A binder for this site on a plant DM2 domain-containing protein has to satisfy two kinds of chemistry at once. The target's helices offer methionine, isoleucine and tryptophan side chains that favor nonpolar partners, but these lie among arginines and lysines, which are costly to bury without an opposing charge.

The target sequence: MSRVFVASRALMAAVSAAGKASSPSSPAASAAPKRGFQVPRPISPALRKFLGGPPSASRTDAMKKIWEHIKANDLQNPANKREINCDEKLKSIFNGKDKVEMMEIAKLLSPHFLKSN

The starting design, an 88-residue minibinder: SPEEERAARREFERLLREMIREVRRRFRFYRRMFRVTEEQAEEALEDLIRIVSELLERKFRRGEEFDFEDYLGLVDLIILQRLYDLAN

Predicted structure:
């Protein structure tokens, strides 16, 4: 049973173009202020380096980037997908650990979001 | 074509509803592992649904491929991080 939404590139391009043309530049971005995980916060130097240099990031964006990195580099243990085999980049933000479980990531990531100025 | 556009939108909305059901189910499961009040949990779940919905909507508008099972990994990370922060 497939739960993969895979549309042809042409179809998705047509939908994307129509979305831009009738863009809800709707005030979604301005109608509700960002809250909680979407609010950018100052981040540690190690997390800045991992994310490519921004001085602040939201938890949502950081977790998305971390997940993208894990997938792009095949870092999940194939026998236990909840276990991540850290490469050097992940070790730099996960206290040098060679392996982390997904439950641990929340604990290890939280100190990298600094108290706001 | 307009017909292809509507069909893609309907399919995306179906998958989005399924993803929201998964967010609720996984949140209920993970919540038990953290000390959070009922009020905190309600607010967090609302925010999580909003966040996940917006992330998927952006993928759809950009014409990017979406793998439901793969995205559940990201959902787990987001839920766990939110619950950890609320409990600490």

Every structure here is a model, and every outcome rests on prediction rather than measured affinity. Each round mutates the running best, which at first is the starting design.

## Round 1: L80M

Binder L80, on helix 3, rests against target M103. The L80M variant shows a large predicted loss in affinity and is dropped. No reliable pose emerges, so its contacts cannot be read. Methionine is also nonpolar, but it may fit less well than the branched, less flexible leucine.

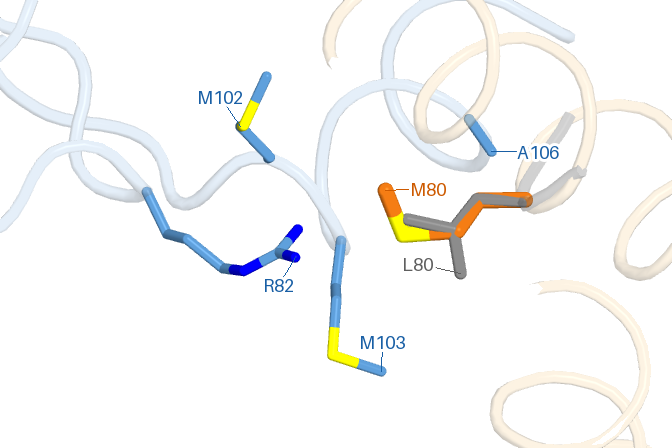
L80M beside target R82, M102, M103 and A106, with the old side chain gray, the new one orange and target residues blue. Each close-up shows one of several predicted models, with close polar atoms joined by dashes; the discussion ignores those that don't recur across predictions.

## Round 2: Q81R and R82M

On helix 3, binder Q81 lies against target F37, M63 and A106, and binder R82 also touches F37. The predicted verdict on Q81R with R82M is a badly impaired binder, again without a trustworthy pose. Placing arginine's charge among nonpolar groups is a plausible cause, although the two mutations cannot be separated.

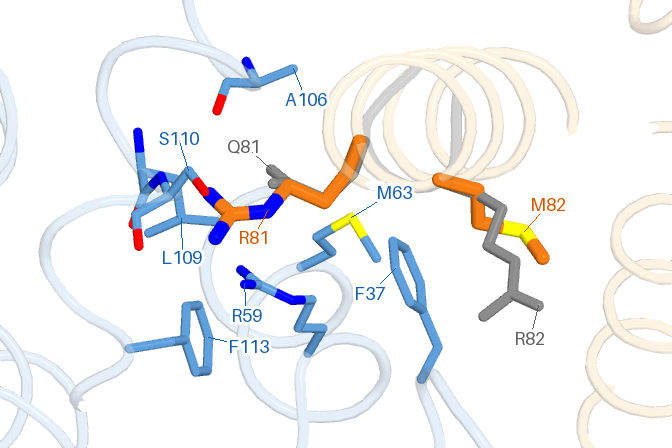
Q81R and R82M, laid onto the earlier design's pose, near target F37, R59, M63 and A106.

## Round 3: Q81L

Q81L alone replaces the polar amide that sits among target F37, M63 and A106. With it, the binder is expected to outbind the running best by a wide margin, and it is carried forward.

L81 keeps all three partners and adds target R59, while binder Y30 gains contact with target M103. Leucine probably suits this pocket because it fills similar space without burying an amide that needs hydrogen bonds.

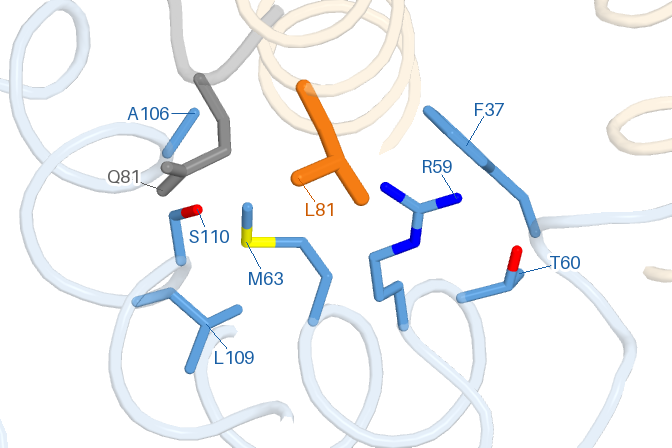
Q81L among target F37, R59, M63 and A106.

## Round 4: A8E and Y30F

On helix 1, binder A8 touches target A10 and L11, while binder Y30 hydrogen-bonds to target R82 and contacts M103. Together, A8E and Y30F are predicted to make a much poorer binder.

E8 touches target A7 and L11 and bonds to the backbone of S8, but binder F12 loses target L11 and V15. F30, lacking the hydroxyl, holds no lasting contact. Either the added charge or the missing hydrogen bond could be responsible.

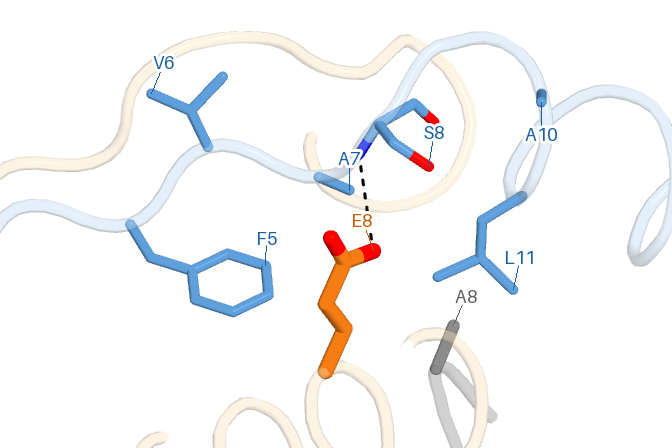
A8E near target A7, S8, A10 and L11.

## Round 5: F12T and E18Y

Binder F12 covers target L11 and V15, and binder E18, further along helix 1, forms a salt bridge with target R3. For F12T with E18Y, computed affinity falls sharply.

T12 reaches only L11, and Y18 finds no stable partner. The pair gives up both nonpolar surface and a charge pairing, and each may contribute.

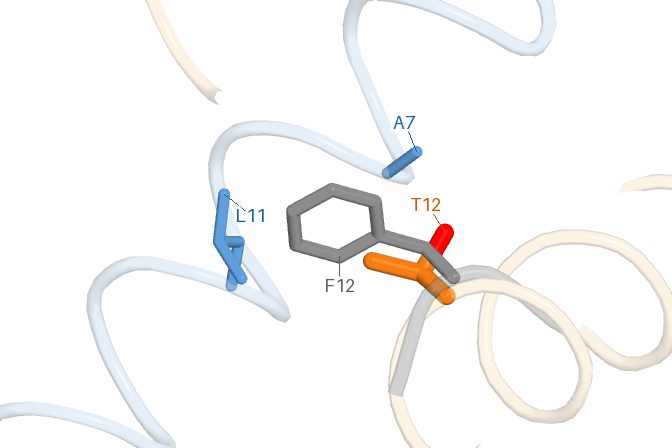
F12T near target A7 and L11, with the old binder laid onto the new pose.

## Round 6: E4I

Binder E4, early in helix 1, only grazes target A10. The E4I variant is modelled as a severely impaired binder.

I4 settles against target L11, but the pose shifts: binder F12 loses L11 and V15, and binder A8 loses target A10. The new hydrophobic contact seems to compete with existing packing.

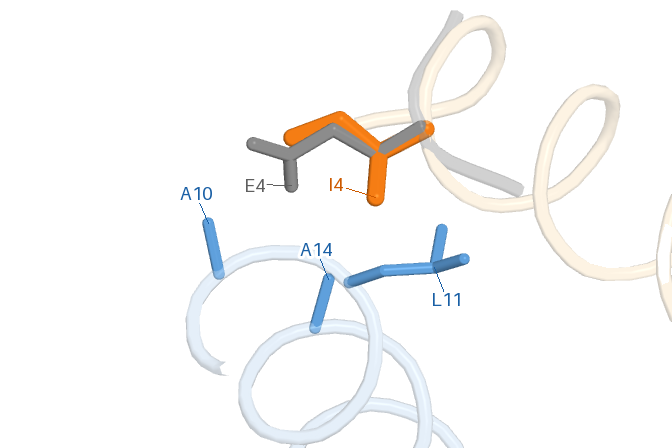
E4I near target A10, L11 and A14, with the old binder laid onto the new pose.

## Round 7: L15M and R61K

Binder L15 on helix 1 contacts target F5, and binder R61 on helix 2 lies along target V15 and S16. With L15M and R61K, the binder is expected to underperform the running best.

M15 retains F5, K61 reaches only V15, and binder E65 loses target V4. These conservative swaps may loosen the fit around the target's N-terminal segment, though their shares are unknown.

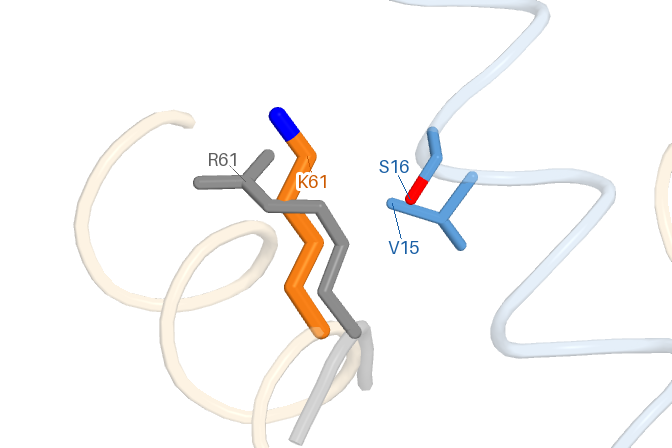
R61K beside target V15 and S16.

## Round 8: R9G and D85F

Binder R9 on helix 1 brushes target A14 and A17, and binder D85 on helix 3 pairs with target R59. R9G and D85F are predicted to leave a far poorer binder.

G9 makes no lasting contact, and F85 meets target F37 but cannot form the salt bridge. Losing that bridge may matter, as may glycine's tendency to destabilize helices.

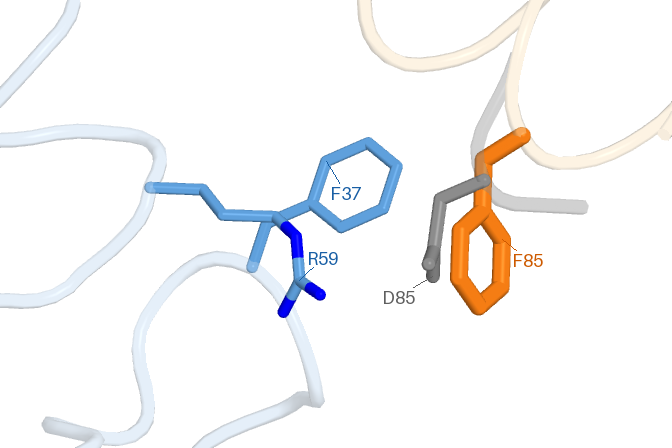
D85F near target F37 and R59.

## Round 9: D47E and R50E

On helix 2, binder D47 and R50 lightly touch target P33 and R35, respectively. D47E with R50E gives a predicted gain in affinity, and both join Q81L in the running best.

E47 hydrogen-bonds to the backbone of target F37, while E50 has no fixed partner. Binder I51 and L74 gain target T60 and M63, respectively. Glutamate's extra carbon may supply reach at 47, and reversing the charge at 50 may suit the loop carrying target K34 and R35. This round cannot divide the credit.

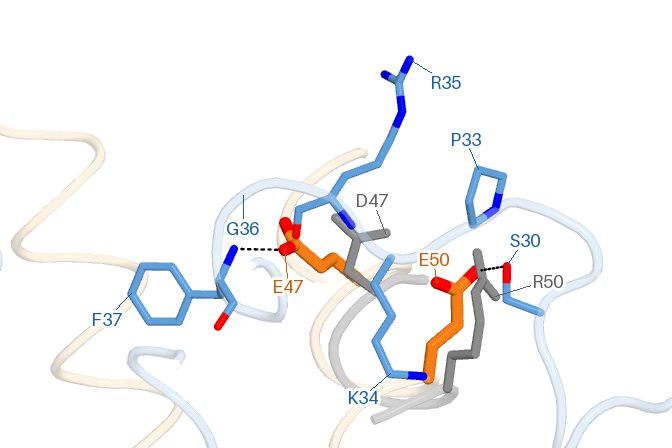
D47E and R50E beside target P33, K34, R35, G36 and F37.

## Round 10: E57F and D67Q

Binder E57 on helix 2 skims target V15, and binder D67, in the loop before helix 3, sits against target V4. The computed verdict on E57F with D67Q is a greatly impaired binder.

The pose shifts, F57 meets target P27, and Q67 hardly reaches V4. The ring may favor a different arrangement, or the loop may need its aspartate.

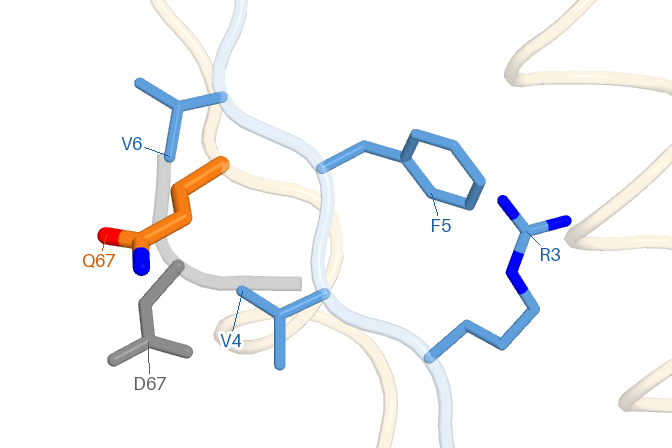
D67Q beside target R3, V4, F5 and V6.

## Round 11: E50A

Binder E50 has no persistent contact with the target. With E50A, the binder is expected to fall short of the running best.

A50 has no partner either, so contacts do not explain the result. Longer-range attraction to the target's basic loop is one possibility, which suggests that R50E does more than remove a positive charge.

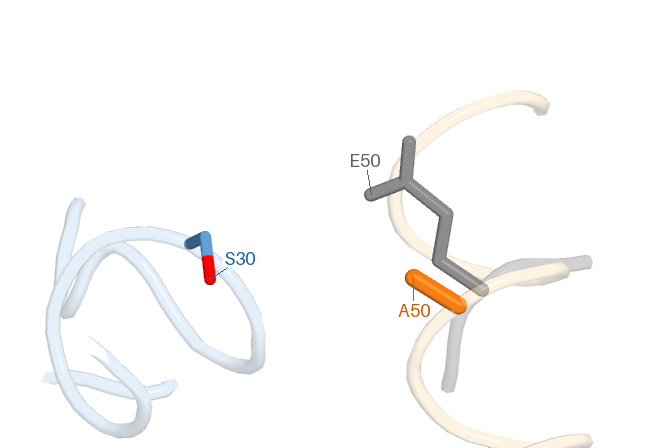
E50A near target S30.

## Round 12: E54D and L77Y

Binder E54 on helix 2 holds no steady contact, while binder L77 on helix 3 nestles among target M63, W67, M102 and I105. E54D and L77Y are predicted to leave binding essentially unchanged, and neither is kept.

D54 stays unpartnered, and Y77 retains all four neighbors. The pose shifts, bringing binder Y30, D76 and L80 onto target M102 while helix 1 loses contacts with target A10 and V15. The pocket appears to accept a ring, with gains perhaps offsetting losses.

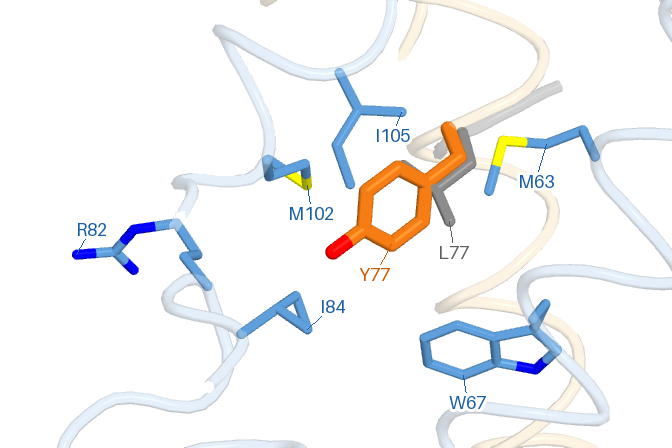
L77Y among target M63, W67, M102 and I105.

## Round 13: E11D and E18L

On helix 1, binder E11 just reaches target F5, and binder E18 pairs with target R3. E11D with E18L brings a large drop in predicted affinity.

D11 grazes target V15, L18 has no stable partner, and binder A8 loses target A10 and L11. As in round 5, losing the R3 bridge accompanies a steep decline. That implicates E18, though neither round changes it alone.

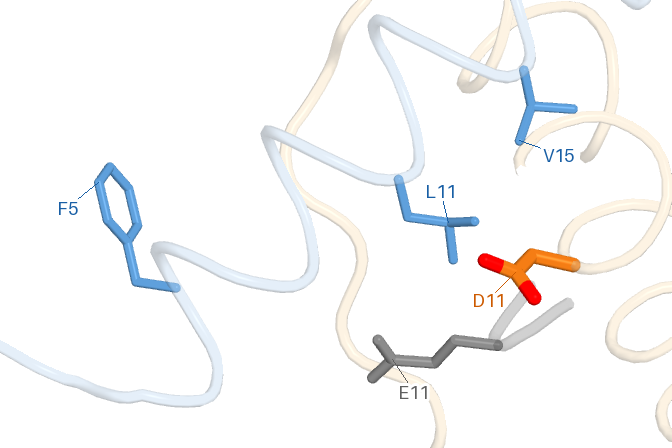
E11D near target F5, L11 and V15.

## Round 14: L74V

Binder L74 on helix 3 spans target M63, K64 and W67. The L74V variant is modelled as a heavily impaired binder.

V74 keeps only W67, and helix 1 loses contacts with target A10 and V15. Valine is one carbon shorter and less comfortable in a helix, so it probably leaves this patch underfilled.

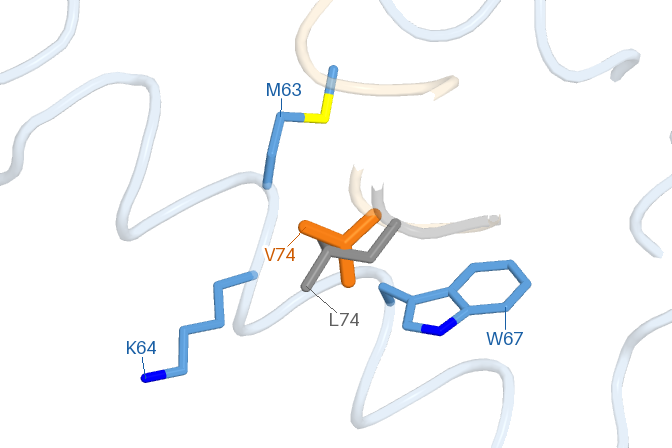
L74V beside target M63, K64 and W67.

## Round 15: S53A and R82H

Binder S53 on helix 2 has no regular target partner, and binder R82 leans on target F37. With S53A and R82H, the binder is expected to trail the running best.

A53 remains unpartnered and H82 still touches F37, but binder I51 and L55 both lose target T60. Arginine's length and charge may suit the aromatic ring better, although S53A could contribute.

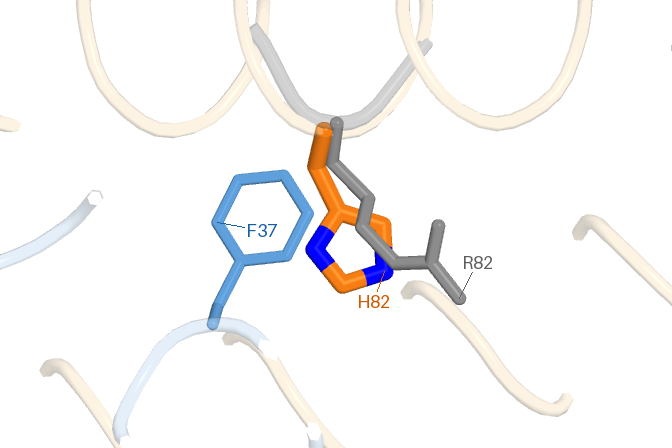
R82H beside target F37.

## Round 16: L77M and R82H

Binder L77 contacts target M63, W67, M102 and I105, and binder R82 contacts target F37. L77M with R82H is predicted to make a much poorer binder.

Both new residues keep those partners, and binder R61 loses target V15, which hardly explains so large a decline. Since round 15 shares R82H and suffers less, flexible methionine may carry a cost that tyrosine does not.

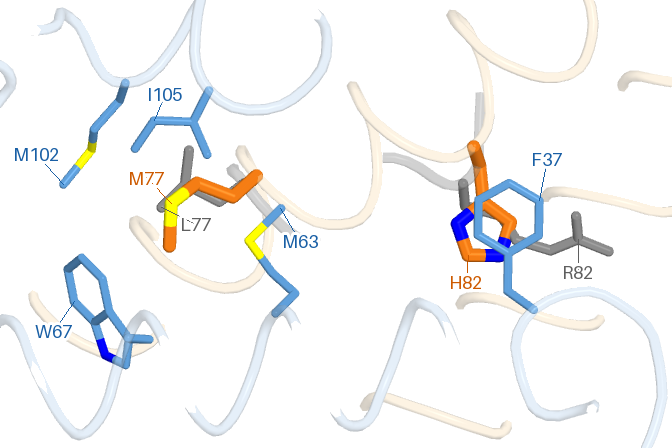
L77M and R82H near target F37, M63, W67, M102 and I105.

## Round 17: P2E

Binder P2, at the start of helix 1, makes no lasting target contact. P2E gives no appreciable change in predicted affinity and is not kept. E2 is equally unengaged, probably because this position lies outside the interface.

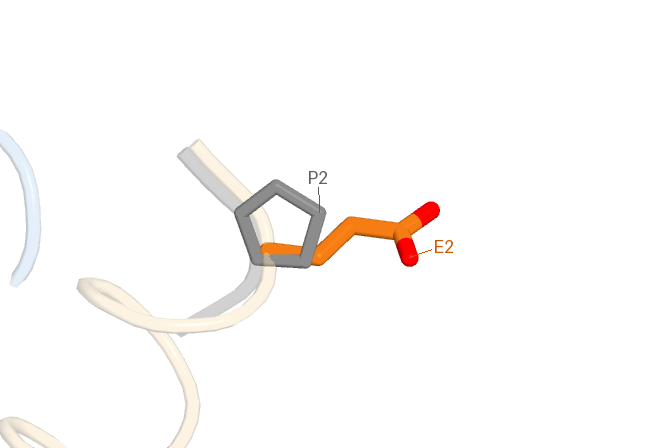
P2E, with no target residue close enough to be drawn.

## Round 18: E57K

Binder E57 makes only glancing contact with target V15. The computed verdict on E57K is a roughly equivalent binder, so the running best stands.

K57 lies against V15, while binder R58 loses its salt bridge with target D61. These changes may cancel, or both may be minor. Either way, losing negative charge at 57 seems unlikely by itself to explain round 10.

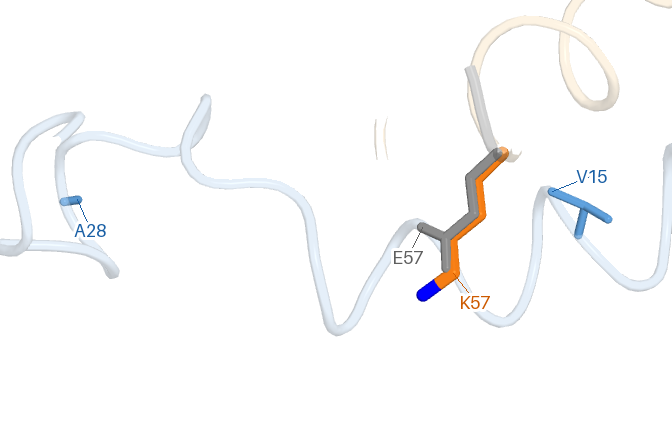
E57K near target V15 and A28.

## What the target wants

The overall best is the round 9 design, carrying D47E, R50E and Q81L. Its modelled interface is confident, and it is predicted to bind far better than the starting design.

Its sequence: SPEEERAARREFERLLREMIREVRRRFRFYRRMFRVTEEQAEEALEELIEIVSELLERKFRRGEEFDFEDYLGLVDLIILLRLYDLAN

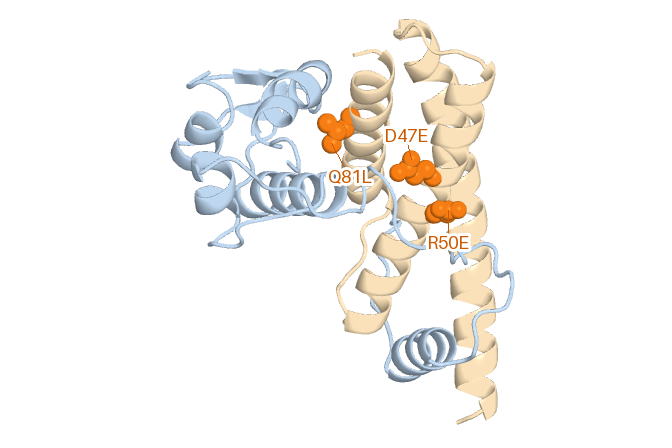
The whole final complex, with the target pale blue, the binder pale orange and side chains that differ from the start as orange spheres.

The predictions favor a nonpolar face on binder helix 3, with leucines at 74, 77, 80 and 81 covering target F37, M63, W67, M102, M103, I105 and A106. Leucine at 81 is the clearest gain, and tyrosine at 77 appears tolerated. Shape matters too: valine at 74 and methionine at 80 each fare badly.

Around that core, the models favor acidic side chains near the target's positive charges. Glutamates at binder 47 and 50 face the basic loop, while binder E18 and D85 pair with target R3 and R59. Only position 50 is tested alone. Binder E69 and D70 add untested bridges to target R3 and K71.

The target's N-terminal segment is held by binder A8, F12 and L15, and by backbone hydrogen bonds from binder F66 and F68. Paired mutations tentatively support keeping these helix 1 residues, along with binder Y30 and R82. Overall, the predictions argue against underfilling the core, trading salt bridges for bulk, or adding a hydrophobic residue at the edge, as at position 4, where it can displace existing packing.